An arginine projects from a helix of the target, a DUF1330 domain-containing protein from Roseobacteraceae, offering a partner both a positive charge and a long stem to pack against. The binder facing it is a nanobody. Every structure and binding outcome described here is a computational prediction, with none measured.

Target sequence: MVFRVTVHLWQTPGAARAFRQFEDQAMEIMRGYGAEITVEVPEGAEVPDEIHHLTFPSPAEFTAYRLDHRLQDLAPLREQGVQKTALFWPDGPPEA

Starting nanobody: EVQLQASGGGLVQAGGSLRLSCAASRSSVRIIGSGWYRQAPGKQRELVASILGGRYTHYPDSVKGRFAISRDNAENTVYLQMNSLKPEDTAVYYCNTFDKEDNSFWGQGTQVTVSS

Modelled complex:
Amino acid sequence: MVFRVTVHLWQTPGAARAFRQFEDQAMEIMRGYGAEITVEVPEGAEVPDEIHHLTFPSPAEFTAYRLDHRLQDLAPLREQGVQKTALFWPDGPPEA
Amino acid sequence: EVQLQASGGGLVQAGGSLRLSCAASRSSVRIIGSGWYRQAPGKQRELVASILGGRYTHYPDSVKGRFAISRDNAENTVYLQMNSLKPEDTAVYYCNTFDKEDNSFWGQGTQVTVSS
């Protein structure tokens, strides 16, 4: 069962290089878990800088991606480049 | 800052059981997904259990059927039940979680030693 996640991302002002470096590396890792990625760059006030539409083969691959140590090693870069992130669940949130 | 407190490790005979737990220091953290890793000397860190949303679980073949991850939503606590333990399961075990804002948190490791 495919697992879809939509991510809204806001870049830290002035940190375009760090933002791009983090996102490019994170996307490489998630592709290793079989993710398909579509990036949207919305226009307008009060919108995210990027929207990523992610499709994983299953919830297991998404969860393993999020828990991958390489992603955790990127945390300083993420903190520098990503101001805010929000996760959305097109097929409904995982049960708590 | 939020810290995870991992506990429950120790020395156990082969064939025995242990239950590890990992609790967030603050109840305001809303954990979405969690996992347990282990790392033996000279080996790479290995994910041995993951849970998303409290019910989507996954295990590698090396522990499937012997390990069970679970979560207590009321206490923001994640558990790893380890049964039929083998000497090969000897390692430092770490927990890790993430929330709906995509923040990740790590616990300190707890040593599990399985004697033959």
């Amino acid at each position: 069962m495919v697992f879809r996640v939509t991510v809204h991302l806001w870049q830290t002002p002035g940190a375009a290089r760090a933002f791009r470096q983090f996102e490019d590396q994170a996307m490489e890792i998630m592709r290793g878990y079989g993710a398909e990625i579509t990036v949207e760059v919305p226009e307008g006030a009060e919108v995210p800088d990027e929207i990523h539409h992610l499709t994983f083969p299953s919830p297991a691959e998404f969860t393993a991606y999020r828990l991958d140590h390489r992603l955790q090693d990127l945390a300083p870069l993420r903190e520098q480049g990503v101001q805010k992130t929000a996760l959305f669940w097109p097929d409904g949130p995982p049960e708590a | 800052e939020v810290q995870l407190q991992a506990s429950g490790g120790g020395l156990v005979q082969a064939g025995g059981s242990l239950r590890l737990s990992c609790a967030a220091s603050r109840s305001s953290v809303r954990i979405i997904g969690s996992g347990w890793y282990r790392q033996a000397p000279g080996k790479q860190r290995e994910l041995v259990a993951s849970i998303l949303g409290g019910r989507y679980t996954h295990y590698p073949d090396s522990v499937k059927g012997r390990f069970a991850i679970s979560r207590d939503n009321a206490e923001n606590t994640v558990y790893l039940q380890m049964n039929s333990l083998k000497p090969e399961d000897t390692a430092v075990y770490y927990c890790n979680t993430f929330d709906k804002e995509d923040n990740s948190f790590w616990g300190q490791g707890t040593q599990v030693t399985v004697s033959s």

Residues are numbered sequentially along each chain, without an antibody numbering scheme. At the outset, the nanobody's CDR3 lies against that arginine, target R66, and its neighbours F62 and L67. CDR2 reaches the start of the same helix and the target's C-terminal tail, while framework residues cover target A64 and H69.

All edits are to the binder. Each mutant is built from and compared with the incumbent, the best design so far.

## Mutant 1

Problem: Is G54F/N96S predicted to favour binding or disfavour it?

Solution: It favours it strongly, and the mutant becomes the incumbent. In CDR2, G54 trades a backbone hydrogen bond with target E95 for phenylalanine packing on that residue, and binder Y56 gains contact with target P94. In CDR3, N96 packs on target L67 and hydrogen-bonds to its backbone, whereas serine only grazes it. Better coverage of the tail may help, but neither edit can be credited alone.

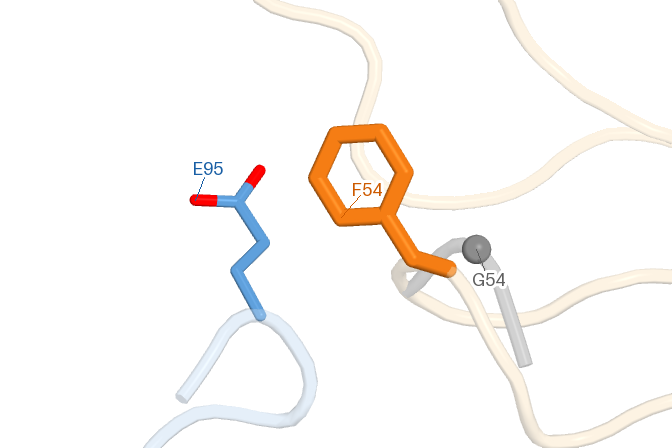
G54F beside target E95, with the old side chain in gray, the new one in orange and target residues in blue. Each close-up shows one of several predicted models, with close polar atoms joined by dashes; the text goes by what most predictions agree on, which may be fewer bonds.

## Mutant 2

Problem: How does predicted affinity change with S96D/F98W, both in CDR3?

Solution: It falls, so the incumbent stays. D96 gains a hydrogen bond to target Q72. F98 rests on target F62, T63, R66 and L67, and tryptophan keeps all but F62. The larger ring may fit this helical surface less well, or the new carboxylate may be costly to shield from water.

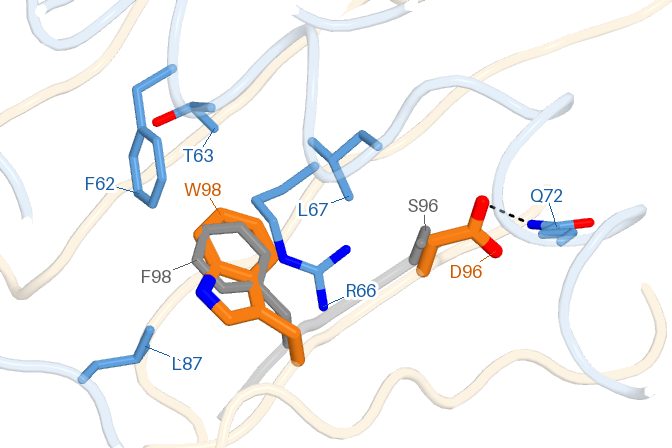
S96D/F98W with target F62, T63, R66, L67 and Q72.

## Mutant 3

Problem: Which prediction fits F54L/F98I: better, worse or tie?

Solution: Worse, by a wide margin. L54 only brushes target P94 and E95, where phenylalanine packs on E95. I98 holds target R66 and L67 but gives up F62 and T63, and binder D102 loses its packing on target T85. Both edits replace a flat ring with a smaller, branched chain that probably covers too little surface.

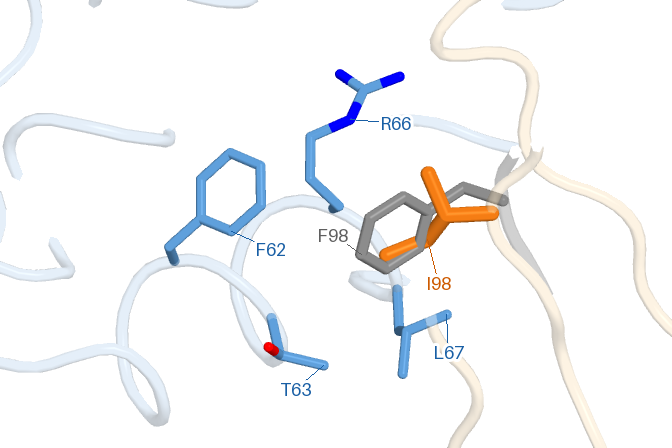
F98I with target F62, T63, R66 and L67.

## Mutant 4

Problem: Is S50M/F98M expected to favour binding or disfavour it?

Solution: It disfavours it strongly. The mutant has no reliable modelled placement, so its contacts cannot be read. In the incumbent, S50 of CDR2 sits at the edge of target T63 and L67, which F98 also covers. Methionine might crowd the first position or fail to replace the ring at the second.

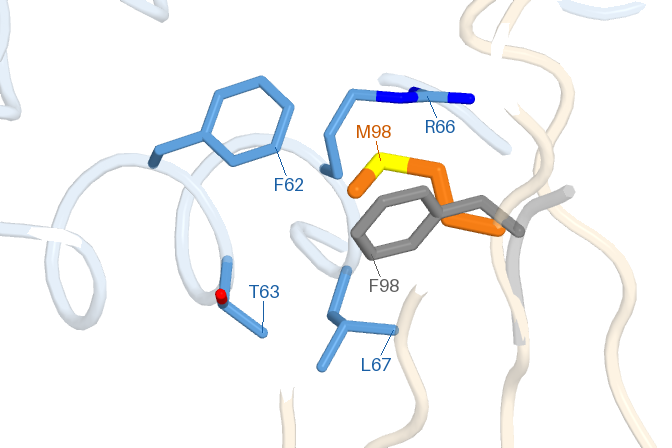
F98M laid onto the earlier design's pose, with target F62, T63, R66 and L67.

## Mutant 5

Problem: What happens to predicted affinity with Y56L in CDR2?

Solution: It holds about steady, and the incumbent is kept. Tyrosine packs on target P59 and P94, while leucine keeps only P59. This single edit suggests that the ring, its hydroxyl and the P94 contact are dispensable when a nonpolar side chain still meets P59.

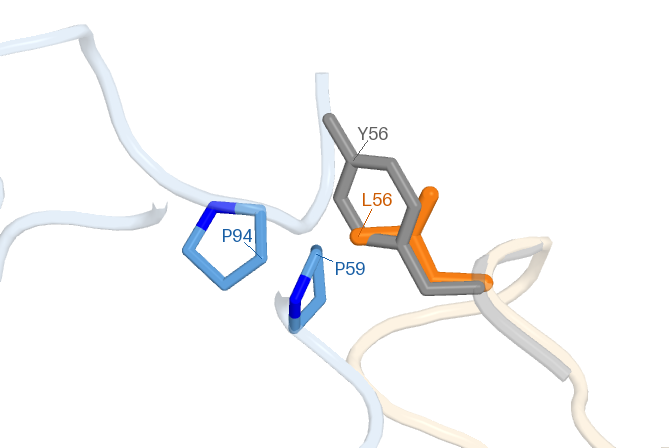
Y56L with target P59 and P94.

## Mutant 6

Problem: Is the CDR2 mutant G53L/Y56E predicted to be better, worse or a tie?

Solution: Much worse. L53 packs on target P93 and P94, where glycine hardly meets the tail. E56, however, gives up tyrosine's packing and merely skims target P59 and E95. Binder D102 also loses its packing on target T85. A carboxylate seems ill suited to a proline surface near another acid, though losing glycine could also strain the loop.

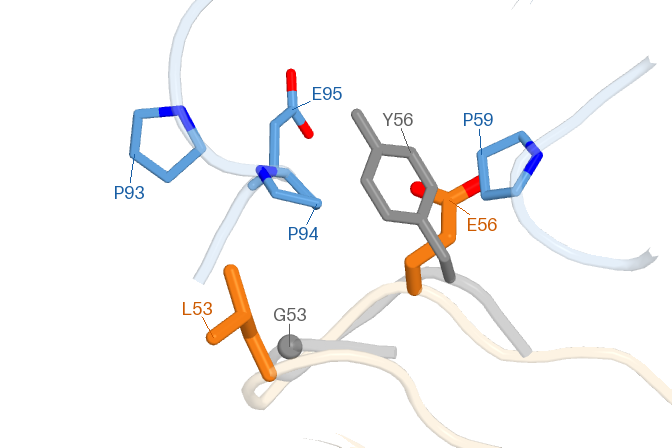
G53L/Y56E with target P59, P93, P94 and E95.

## Mutant 7

Problem: Should S96N/F98L favour or disfavour predicted binding?

Solution: It disfavours it heavily. No dependable pose emerges, leaving the new contacts unknown. N96 restores the starting residue near target L67, while L98 removes the ring lying across F62, T63, R66 and L67. Leucine may be too small for that patch, but the reversion could share the blame.

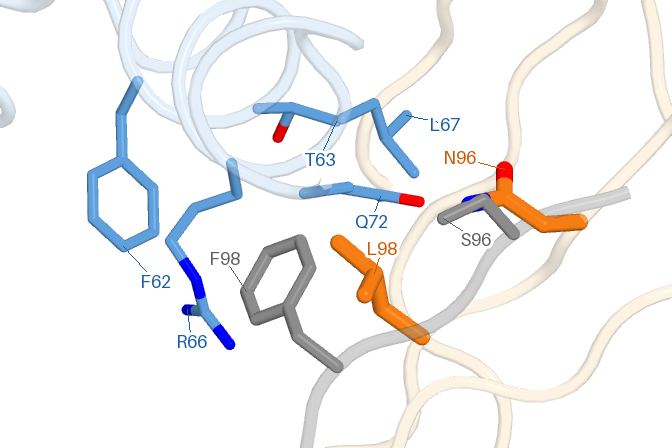
S96N/F98L with target F62, T63, R66, L67 and Q72.

## Mutant 8

Problem: How does predicted affinity respond to I31L/F98Y?

Solution: It falls sharply, and the binder's placement is uncertain. I31, in CDR1, has only a glancing contact with target E95 in the incumbent. Tyrosine adds just a hydroxyl to the ring at 98, which could be unwelcome against target F62 and L67. An effect of L31 on loop shape cannot be excluded.

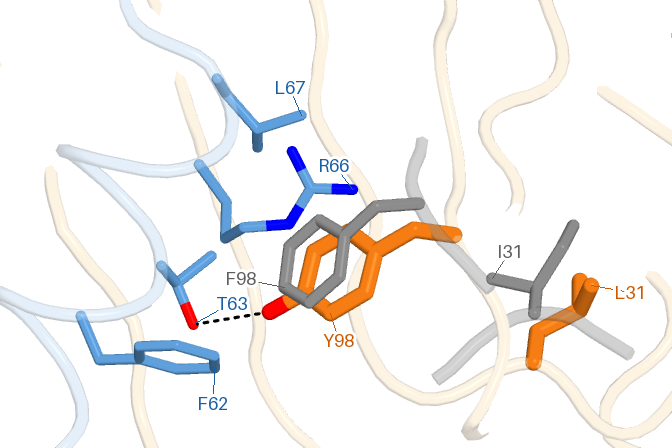
I31L/F98Y with target F62, T63, R66 and L67.

## Mutant 9

Problem: How would you tag the prediction for E101K/D102L in CDR3: better, worse or tie?

Solution: Better, and this mutant becomes the incumbent. E101 scarcely reaches target R78 and T85, but the backbone of K101 hydrogen-bonds to both. L102 loses aspartate's salt bridge with target R66, its backbone bond to R78 and its packing on T85. It keeps the backbone bond to R66 and the packing on R66 and L87, and adds target V7.

The salt bridge is therefore not essential in this pair. A nonpolar side chain may suit the valine, leucine and arginine stem around it, although K101 may contribute too.

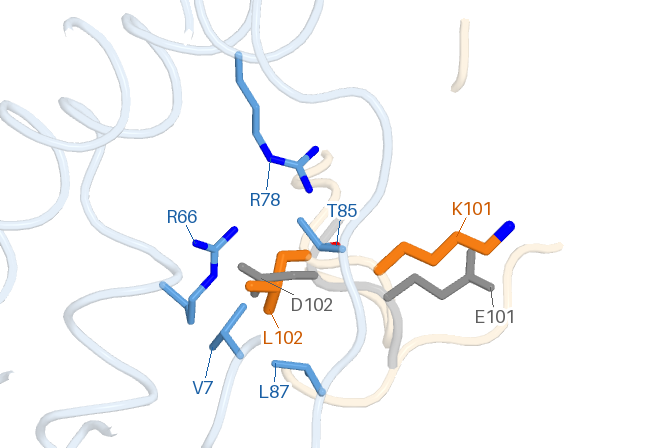
E101K/D102L with target V7, R66, R78, T85 and L87.

## Mutant 10

Problem: Does L52I/R55F in CDR2 favour or disfavour modelled binding?

Solution: It disfavours it strongly. L52 packs among target F3, F62 and P94, whereas isoleucine misses F3. Position 55 stays marginal to the tail with either residue, and binder Y56 loses target P94. Branching closer to the backbone may keep isoleucine from filling this nonpolar patch, though removing a positive charge near target E95 could also matter.

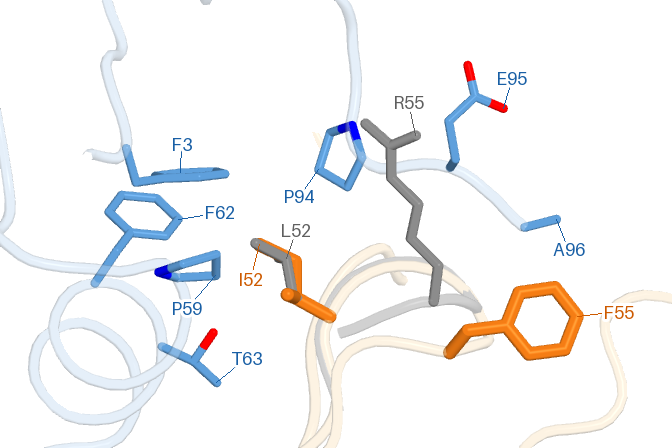
L52I/R55F with target F3, F62, P94 and E95.

## Mutant 11

Problem: What change in predicted affinity follows S96N/L102D?

Solution: It drops steeply, and no trustworthy pose remains. The edits enlarge the serine beside target L67 and replace the leucine on V7, R66 and L87 with an acid. Both restore starting residues, which supports keeping at least one of the earlier replacements. Contacts do not explain why residues accommodated at the start now fare so badly.

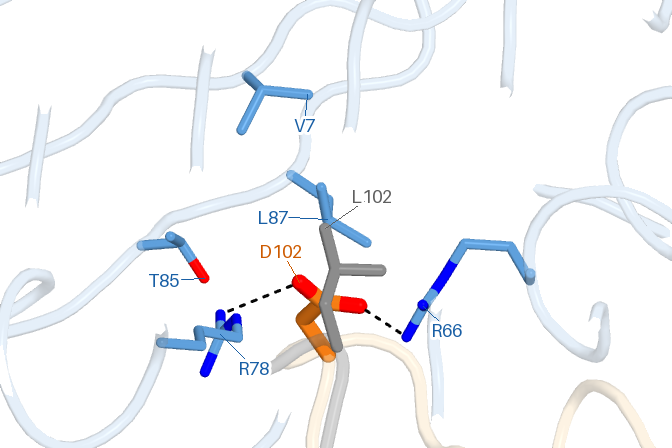
L102D with target V7, R66, R78, T85 and L87.

## Mutant 12

Problem: Better, worse or tie: what is predicted for H58E/S104A?

Solution: Far worse. In CDR2, E58 still packs on target A60, as histidine does. In CDR3, alanine lacks the hydroxyl of S104, and both the hydrogen bond to target R66 and any lasting contact disappear. Binder L52 gains target P59. The lost bond is a plausible cause, but the added charge at 58 is not tested separately.

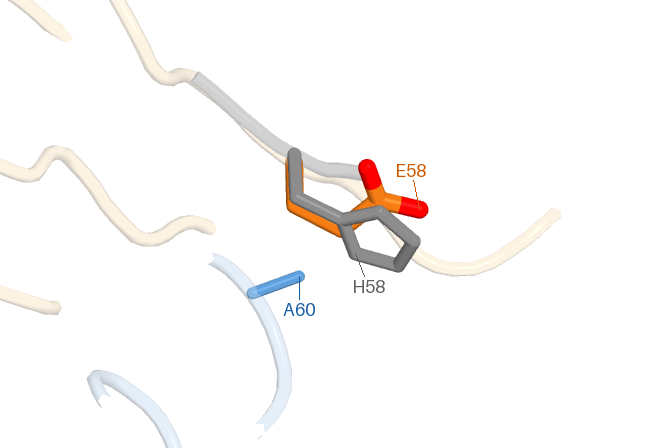
H58E beside target A60.

## Mutant 13

Problem: Is binding predicted to be favoured or disfavoured by L52G/S104D?

Solution: Strongly disfavoured, with no settled pose to inspect. Glycine removes the side chain lodged among target F3, F62 and P94, while aspartate replaces the serine bonded to R66. An empty nonpolar patch and an ill-fitting carboxylate are both possible explanations.

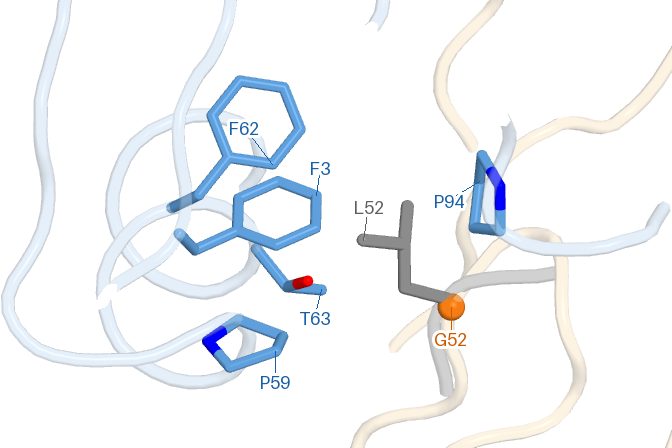
L52G laid onto the earlier design's pose, with target F3, P59, F62, T63 and P94.

## Mutant 14

Problem: Where does I32F/S50T leave predicted affinity?

Solution: Roughly unchanged, so the incumbent stays. In CDR1, F32 keeps isoleucine's packing on target W89 and adds P94. In CDR2, T50 packs on target T63, which serine only approaches. There appears to be room for both larger residues, but the added contact brings no clear benefit.

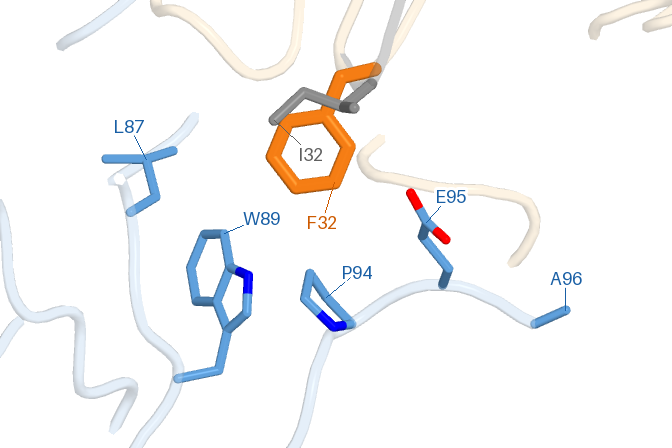
I32F with target W89, P94 and E95.

## Mutant 15

Problem: Which tag suits the prediction for L102G/S104D: better, worse or tie?

Solution: Worse, and greatly so. G102 retains the backbone hydrogen bond to target R66 but loses the packing on V7, R66 and L87. D104 forms a salt bridge with R66 in place of serine's hydrogen bond, and binder N103 loses its bond to target R78. The new charge pair does not rescue a loop that is less packed and probably more flexible.

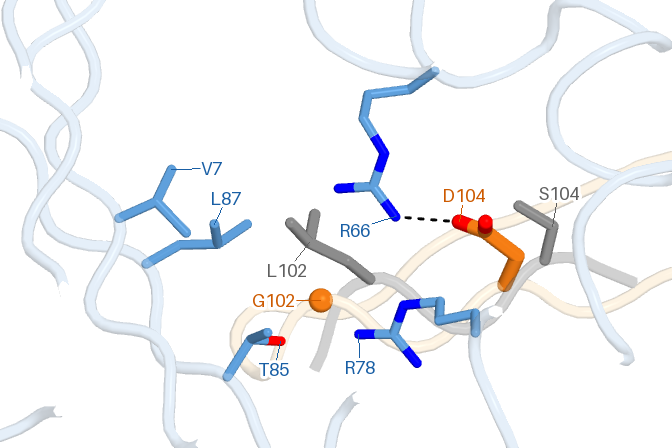
L102G/S104D with target V7, R66, R78, T85 and L87.

## Mutant 16

Problem: Is L102P expected to favour binding or disfavour it?

Solution: It favours it, and the mutant becomes the incumbent. Proline keeps the packing on target R66 and L87, exchanges V7 for T85, and makes its backbone hydrogen bond with R78 instead of R66. Binder S104 adds a bond to the R66 backbone, while binder Y37 and L52 gain packing on target H69 and P59, respectively. Binder K101 loses its backbone bonds, and Y56 loses target P94.

The gain belongs to this single edit. Proline probably stiffens CDR3 in a suitable shape while preserving nonpolar contact.

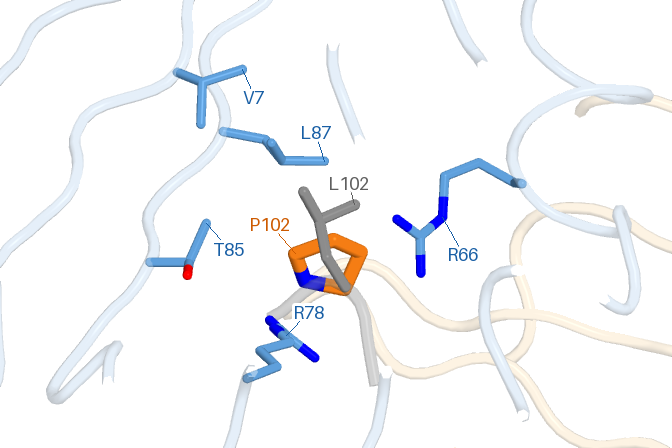
L102P with target V7, R66, R78, T85 and L87.

## Mutant 17

Problem: What does I32V in CDR1 do to predicted affinity?

Solution: It holds about steady, and the edit is not carried forward. The shorter valine loses the packing on target W89 and only skirts P94 and E95. That contact seems to contribute little.

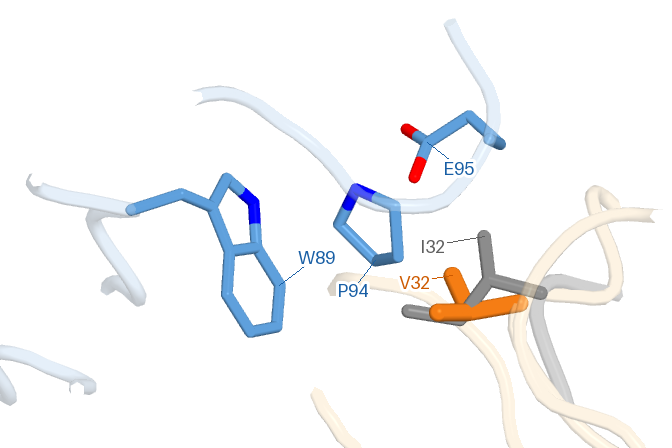
I32V with target W89, P94 and E95.

## What the predictions favour

The best design overall is mutant 16, which carries G54F/N96S/E101K/D102P relative to the start. It is predicted to bind far better than the starting nanobody, with a confidently modelled interface.

Final sequence: EVQLQASGGGLVQAGGSLRLSCAASRSSVRIIGSGWYRQAPGKQRELVASILGFRYTHYPDSVKGRFAISRDNAENTVYLQMNSLKPEDTAVYYCSTFDKKPNSFWGQGTQVTVSS

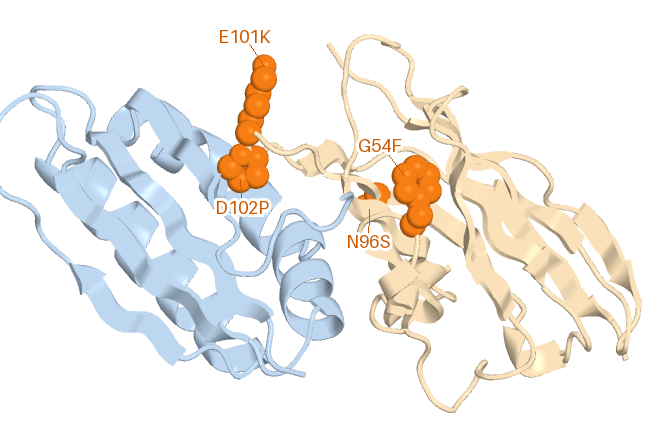
The whole final complex, with the target in pale blue, the binder in pale orange and side chains that differ from the start as orange spheres.

The predictions favour shaped nonpolar packing on and beside the target's R66 helix. Binder F98 spans target F62, T63, R66 and L67, and L52 fills the patch formed by F3, P59, F62 and P94. Every mutant replacing either fares worse, though each also carries another edit. At binder 102, proline is preferred to leucine against the R66 stem and L87.

Small, neutral polar residues complete the interface, with binder S104 bonding to target R66, N103 to R78, and S96 resting on L67. F54 and K101 belong to improved mutants without being individually tested. Framework Y37, R45 and W106 cover target H69 but are never varied.

Binder 32 tolerates several hydrophobic sizes, and 56 accepts tyrosine or leucine against target P59. The predictions argue against stripping 52 or 102 to glycine, placing an acid at 56, or giving up nonpolar packing for a salt bridge with target R66.